# Minibinder mutations against a YkgJ family cysteine cluster protein

The target is a YkgJ family cysteine cluster protein from a Nitrospinota bacterium.

Target sequence: MPGSKADSRKRSKPKKGKSNLRVWKTPEQRRLEREAPQVIPMYKTNRERHLDEIQRWMDENLPPPDTPEWEALCTGCGKCCYDKVWEGDRLLLLTSACPYLEVETNRCRVYPERFEIEPMCLPIGPEIIEMGGLPEDCPYVENFPGYRGPKVVDKSLDEM

Starting binder sequence: RKRKKRILLRVHMRFIILVIRHPEFVSEEELKKLRGGATDLESLKELYKEMKEFVRELEESGDPKARRLARELKPILREFEKALKEFEQ

Predicted complex (target, then binder):
Amino acid sequence: MPGSKADSRKRSKPKKGKSNLRVWKTPEQRRLEREAPQVIPMYKTNRERHLDEIQRWMDENLPPPDTPEWEALCTGCGKCCYDKVWEGDRLLLLTSACPYLEVETNRCRVYPERFEIEPMCLPIGPEIIEMGGLPEDCPYVENFPGYRGPKVVDKSLDEM
Amino acid sequence: RKRKKRILLRVHMRFIILVIRHPEFVSEEELKKLRGGATDLESLKELYKEMKEFVRELEESGDPKARRLARELKPILREFEKALKEFEQ
Repeated sequence: MPGSKADSRKRSKPKKGKSNLRVWKTPEQRRLEREAPQVIPMYKTNRERHLDEIQRWMDENLPPPDTPEWEALCTGCGKCCYDKVWEGDRLLLLTSACPYLEVETNRCRVYPERFEIEPMCLPIGPEIIEMGGLPEDCPYVENFPGYRGPKVVDKSLDEM
Repeated sequence: RKRKKRILLRVHMRFIILVIRHPEFVSEEELKKLRGGATDLESLKELYKEMKEFVRELEESGDPKARRLARELKPILREFEKALKEFEQ
């Protein structure tokens, strides 16, 4: 990581490949691969275990995505259309919302085309659930054990 | 302005979602840096630098799966860079 306090713009010489250790595996994962190749498929990081747990829970408790039953789960509360920013490893849910959200009705003005008109609109999936991006009372997550949603704060995007 | 900041944050969120989908390629320390936090211009520029560095390290890893992830992240990184230039103005 180049962000040390020392002001050394130019490292004396580039190192072959050692600078990329953090992008492909943790030190523990690399050790396991080196020592026991046929055992490596059994090892999982905490994040991998959590994502697998979420996916299994979704498979067992929710309708398949892209079905009418999946769409019917949404209560139209509008909360997922509000702006979110990171604070450490947790999302904050802000008081400002997507410009297409009708705040009086909590309906999206462009719902049938939302992914075409607003390419930043994010579909529900295990990654959003893992990072706590849905409100805790959202039907897609409300029965997932241990789920923690974003922290509601009284700030708009302008205030951040 | 506000709309331009929202675009940046949403492009960044797409980047994070794709990175999280492949947890074998990111440490918790790296993910903390990629999340960022503050959303002033200087903080967003630093975030871009971190995102760019991460993509380069995936390309240099030699792992075909890491290179595939880098190829998927590059369009998102370009969108972020474009939005950041517009936000600066």

All structures and binding changes described here are computed, not measured.

## Design 1: I20L/A38G

With I20L/A38G on the binder, predicted binding rises relative to the starting design. Leu20 retains the isoleucine's packing against target Glu127 and Met131 but leaves Leu51, while position 38 has no persistent contact before or after. The binder shifts, and its Arg35 gains a hydrogen bond to the backbone of target Gly88. The mutated residues' own contacts do not explain the gain. This design becomes the incumbent.

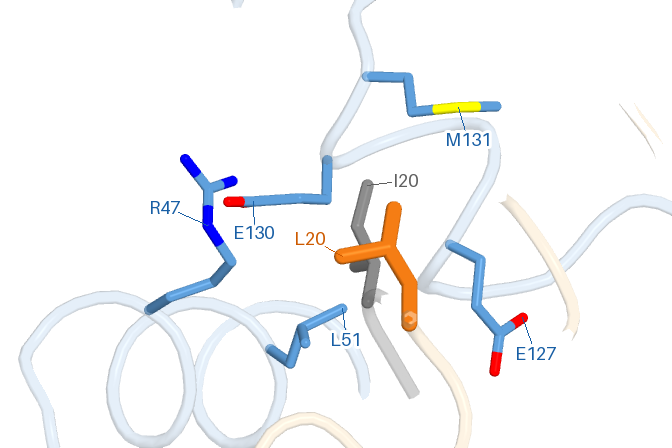
I20L, with the old side chain in gray, the new in orange, and target Arg47, Leu51, Glu127, Glu130 and Met131 in blue. Dashes in these pictures mark polar contacts in a single prediction; the description keeps to bonds found in a majority of the models.

## Design 2: R14H/E53Q

As for R14H/E53Q, the binder is predicted to bind about as well as the incumbent. In helix 1, His14 keeps the arginine's contact with target Leu122 and trades Pro119 for Met120, suggesting that packing matters more here than charge. Binder position 53 stays off the interface. Neither mutation is kept.

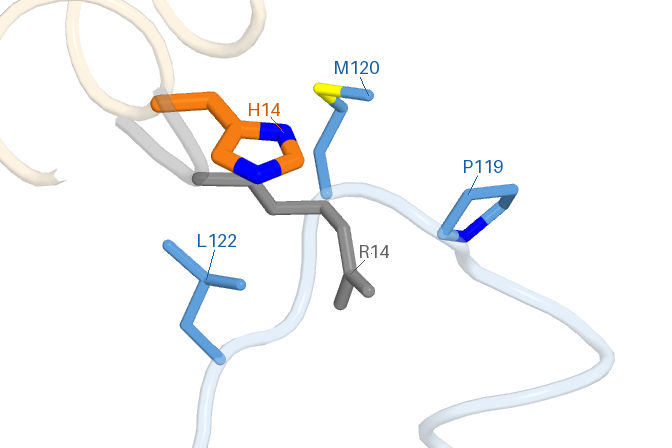
R14H beside target Pro119, Met120 and Leu122.

## Design 3: P23I/E28L

P23I/E28L makes the binder bind far worse in the prediction. Its loop residue Pro23 rests against target Glu48 and Leu51, whereas Ile23 only grazes Leu21 and Arg47. In helix 2, Leu28 touches target Arg47 but cannot form the glutamate's salt bridge. Either loss could contribute, and the incumbent stands.

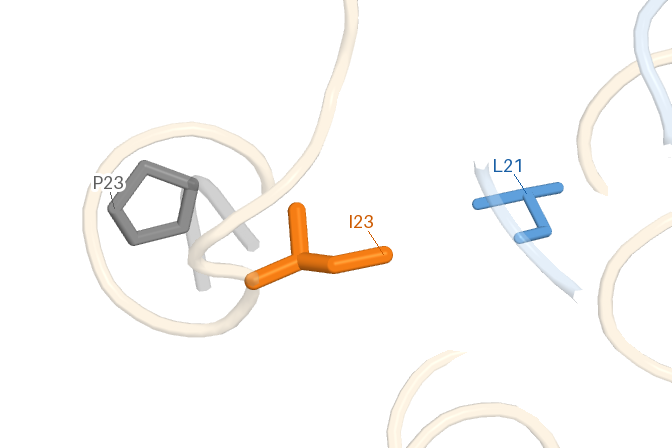
P23I near target Leu21, with the old binder overlaid on the new pose.

## Design 4: I17Y/R35M

I17Y/R35M gives no appreciable change in predicted binding. Binder Tyr17 keeps target Leu122 and Glu127, exchanging Ile128 and Met131 for Pro123. Met35 still lies against target Trp86 and Asp89, losing both the hydrogen bond to Gly88 and the like-charge approach to Arg47. These trades may cancel, and neither mutation is kept.

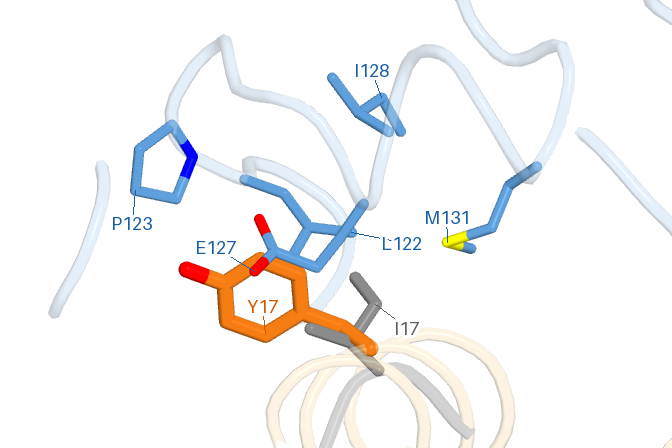
I17Y among target Leu122, Pro123, Glu127, Ile128 and Met131.

## Design 5: R10M/H12L/R35N/R56E

The effect of R10M/H12L/R35N/R56E is to lower predicted affinity sharply. No reliable complex emerges, so the new contacts are unknown. In the incumbent, Arg10 forms a salt bridge with target Glu118, His12 brushes Trp86, Arg35 lies against Trp86 and Asp89, and Arg56 makes no lasting contact. Removing the interfacial arginines is a plausible cause, but an unproven one. The design is dropped.

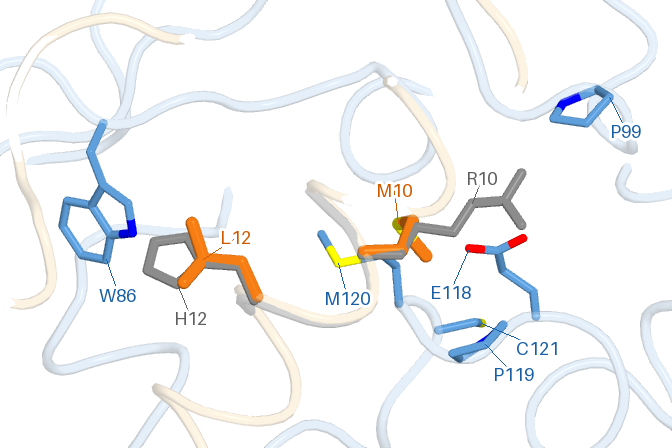
R10M/H12L overlaid on the incumbent's pose, near target Trp86, Glu118 and Met120.

## Design 6: P23I/E24D

P23I/E24D probably brings a large loss in predicted affinity. Binder Ile23 touches target Arg47 and Glu48 but loses the proline's contact with Leu51, and Asp24 leaves a negative charge near target Glu48. Since P23I recurs from design 3 and E24D is conservative, the branched isoleucine may suit this loop poorly. The incumbent stands.

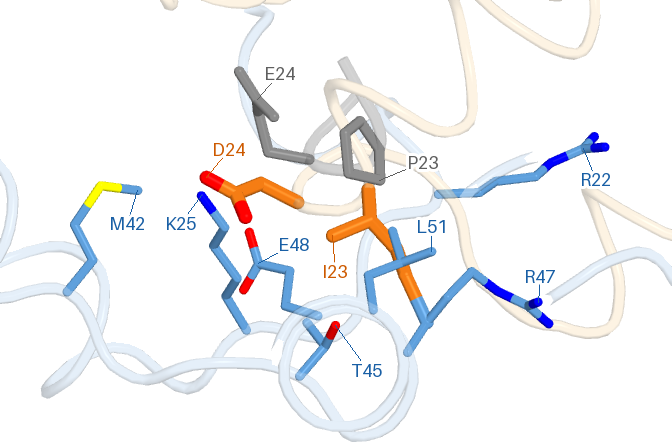
P23I/E24D near target Thr45, Arg47, Glu48 and Leu51.

## Design 7: F25K/V26I

With F25K/V26I on the binder, predicted binding falls below the incumbent's. Phe25 packs against target Trp24, which Lys25 merely skims. Ile26 gains a backbone hydrogen bond with target Arg47. Lost aromatic packing may be responsible, although binder Arg6 also loses its salt bridge to target Asp83 as the pose moves. Both mutations are discarded.

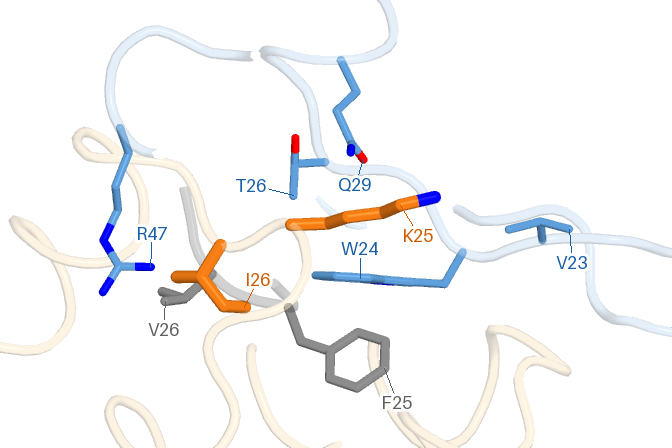
F25K/V26I near target Trp24, Thr26, Gln29 and Arg47, with the old binder overlaid on the new pose.

## Design 8: L20K/F25L/V26R/E57R

As for L20K/F25L/V26R/E57R, the binder ends up with far weaker predicted binding. Lys20 gains a salt bridge to target Glu130 but gives up Met131, and both Lys20 and Arg26 put positive charge near target Arg47. Leu25 and Arg57 lose their predecessors' contacts with target Trp24 and Lys18, respectively. Repulsion and reduced packing probably outweigh the new ion pair. The incumbent stands.

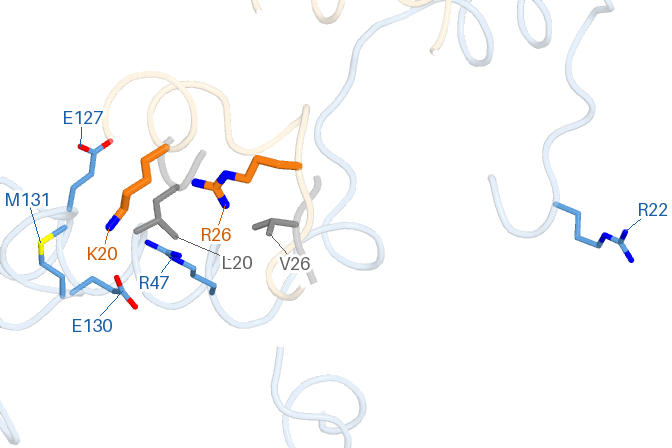
L20K/V26R near target Arg47, Glu127, Glu130 and Met131.

## Design 9: R6Y/R56Y

R6Y/R56Y makes the binder bind far worse in the model. Tyr6 packs against target Asp83, Pro99 and Leu157, but lacks the arginine's salt bridge to Asp83 and hydrogen bond to the Ala97 backbone. Binder position 56 remains out of contact. Losing these polar bonds without replacement is a likely cost, and the design is dropped.

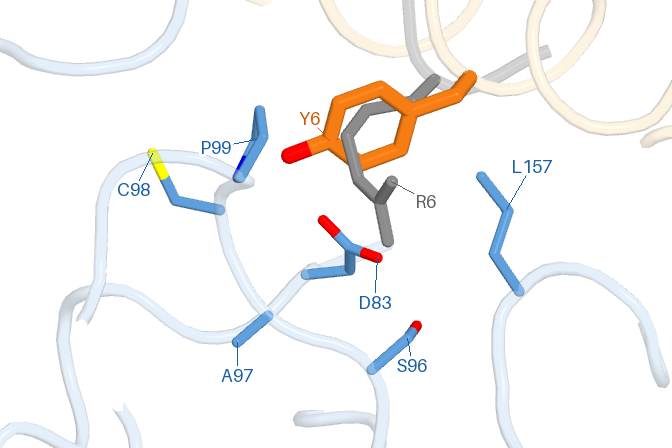
R6Y beside target Asp83, Ala97, Pro99 and Leu157.

## Design 10: R14G/E53N

R14G/E53N gives a weaker predicted binder. Gly14 loses the arginine's packing on target Leu122 and scarcely reaches Pro119 and Met120, while Asn53 stays clear of the target. Given the tolerance of histidine in design 2, position 14 appears to need some bulk, and glycine may also loosen the helix. Neither mutation is kept.

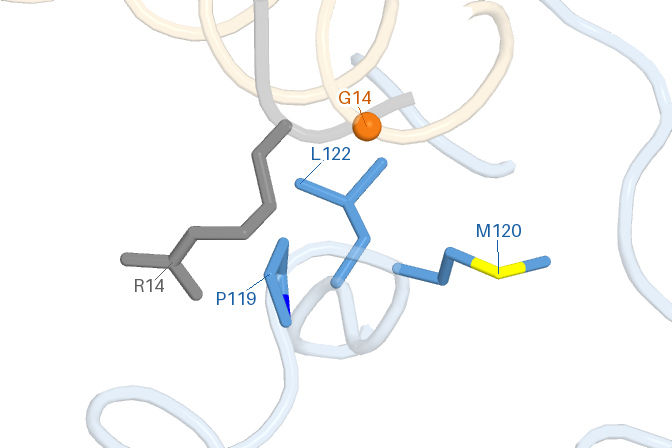
R14G beside target Pro119, Met120 and Leu122.

## Design 11: L9V/I17Y/E28D/L31Y

The effect of L9V/I17Y/E28D/L31Y is to raise predicted affinity. Binder position 9 moves from target Leu157 to Val85, and Tyr17 again trades Ile128 and Met131 for Pro123. Asp28 preserves the salt bridge to target Arg47 and adds a hydrogen bond to Asn46. Tyr31 packs on Arg47 as the leucine did, and its ring could suit that cation. I17Y also appears in the neutral design 4, and no mutation can be credited alone. All four enter the new incumbent.

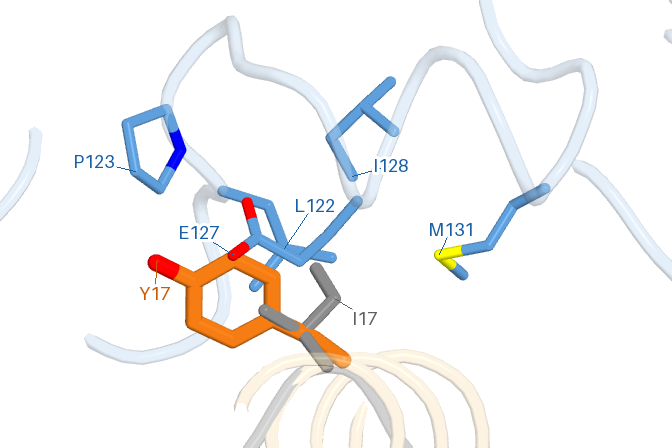
I17Y among target Leu122, Pro123, Glu127, Ile128 and Met131.

## Design 12: K2N/R6Y/P23R/S61W

K2N/R6Y/P23R/S61W probably makes no real difference to predicted affinity. Tyr6 again forfeits the salt bridge to target Asp83, but now it and Asn2 hydrogen-bond to Asp158, and binder Arg10 switches from target Glu118 to Asp83. Arg23 retains the proline's packing on target Glu48 and Leu51 and adds salt bridges to Asp52 and Glu127. Trp61 reaches target Trp24 and Arg30, which the serine does not. Such compensation may explain why R6Y is tolerated here. The incumbent stands.

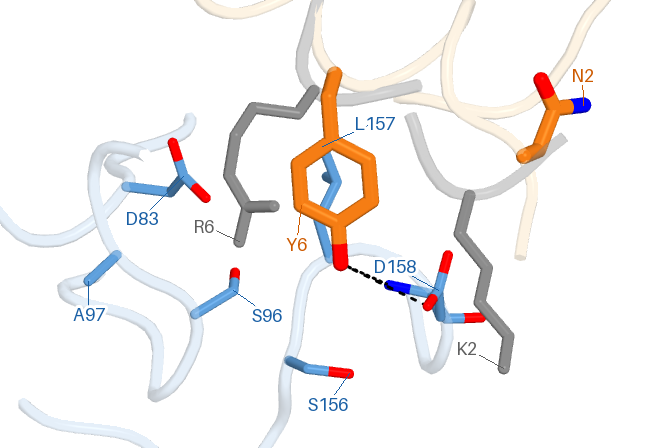
K2N/R6Y near target Asp83, Ser96, Leu157 and Asp158.

## Design 13: Y17D/L20A

With Y17D/L20A on the binder, predicted binding drops far below the incumbent's. Asp17 keeps target Leu122 but loses Pro123 and Glu127. The incumbent's Leu20 spans target Arg47, Leu51, Glu127, Glu130 and Met131, whereas Ala20 makes only a backbone hydrogen bond with Arg47. Shrinking both side chains probably leaves this patch underfilled. Both mutations are discarded.

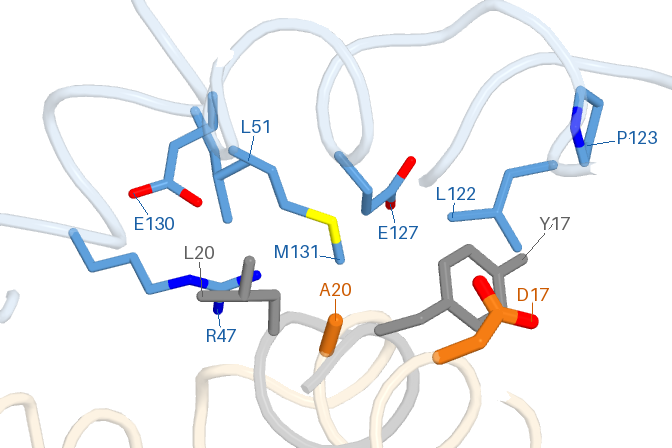
Y17D/L20A near target Arg47, Leu51, Leu122, Pro123, Glu127 and Met131.

## Design 14: I16M/L20I/R35K/E57S

As for I16M/L20I/R35K/E57S, the binder ends up with weaker predicted binding. Met16 loosens the packing on target Met131, and Ile20 loses Arg47. Lys35 gains a salt bridge to target Asp89 but drops the hydrogen bond to Gly88, while position 57 makes no stable contact. Binder Asp28 also loses its hydrogen bond to target Asn46. Small losses may add up, and the incumbent stands.

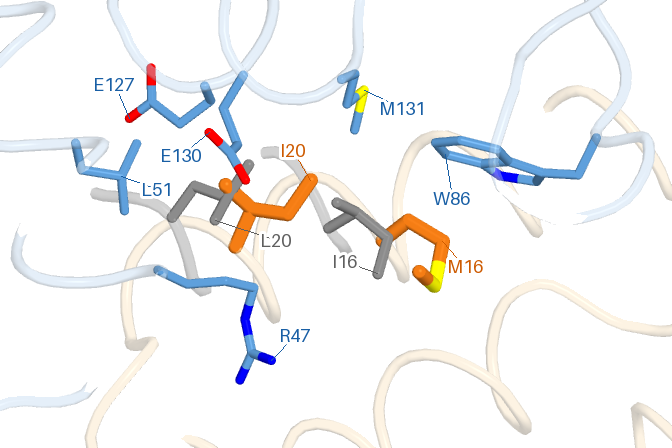
I16M/L20I near target Arg47, Leu51, Trp86 and Met131.

## Design 15: D28L/Y31Q/R35Y/E57Y

D28L/Y31Q/R35Y/E57Y makes the binder bind far worse in the prediction. Leu28 loses the polar bonds to target Asn46 and Arg47, and Gln31 replaces ring packing on Arg47 with a hydrogen bond. Tyr35 keeps target Trp86 but loses Gly88 and Asp89, while Tyr57 only brushes target Arg22 and Trp24. As in design 3, losing the acid at binder position 28 is a plausible contributor. The design is dropped.

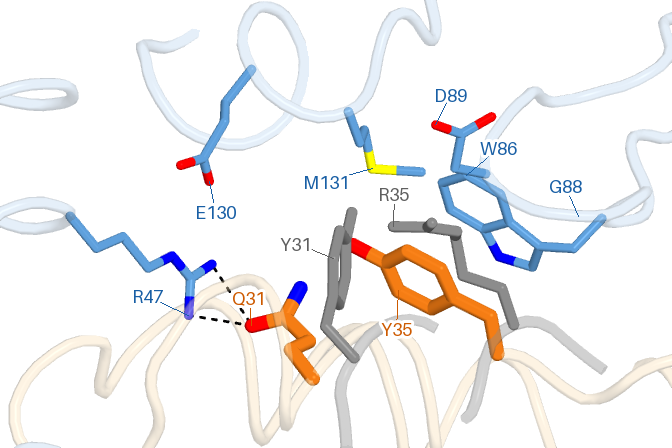
Y31Q/R35Y near target Arg47, Trp86, Gly88 and Asp89.

## Final design and target preferences

Design 11 is the best overall, carrying L9V/I17Y/I20L/E28D/L31Y/A38G. It is predicted to bind far better than the starting design, with a confidently modelled interface.

Final binder sequence: RKRKKRILVRVHMRFIYLVLRHPEFVSDEEYKKLRGGGTDLESLKELYKEMKEFVRELEESGDPKARRLARELKPILREFEKALKEFEQ

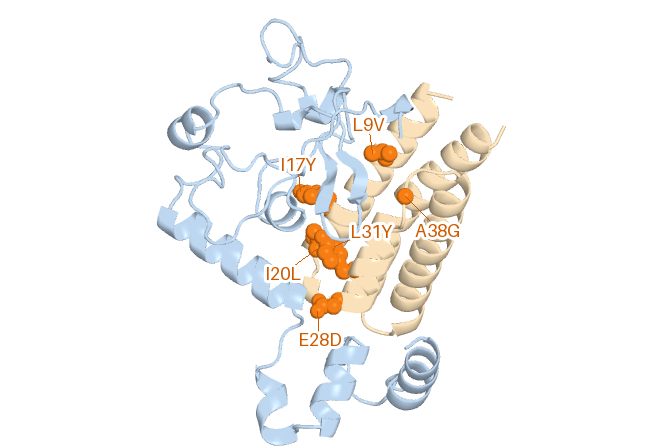
The final complex, with the target in pale blue, the binder in pale orange and side chains that differ from the start as orange spheres.

Because every design combines mutations, preferences at single positions are inferences. Along binder helix 1, the predictions favor substantial packing residues, namely Met13, Ile16, Ile17 or Tyr17, and Leu20, against the target surface around Leu122, Glu127 and Met131. Binder Arg6, Arg10 and Arg21 pair with target Asp83, Glu118 and Glu127, and position 14 accepts arginine or histidine.

In the binder's loop and helix 2, the predictions favor proline at 23 (or possibly arginine), phenylalanine at 25, an acid at 28 facing target Arg47, tyrosine or leucine at 31, and a long side chain at 35 against target Trp86 and Asp89. They disfavor glycine at binder position 14, small residues at 17 and 20, isoleucine at 23, leucine at 28, added positive charge near target Arg47, and removal of interfacial salt bridges without compensating contacts.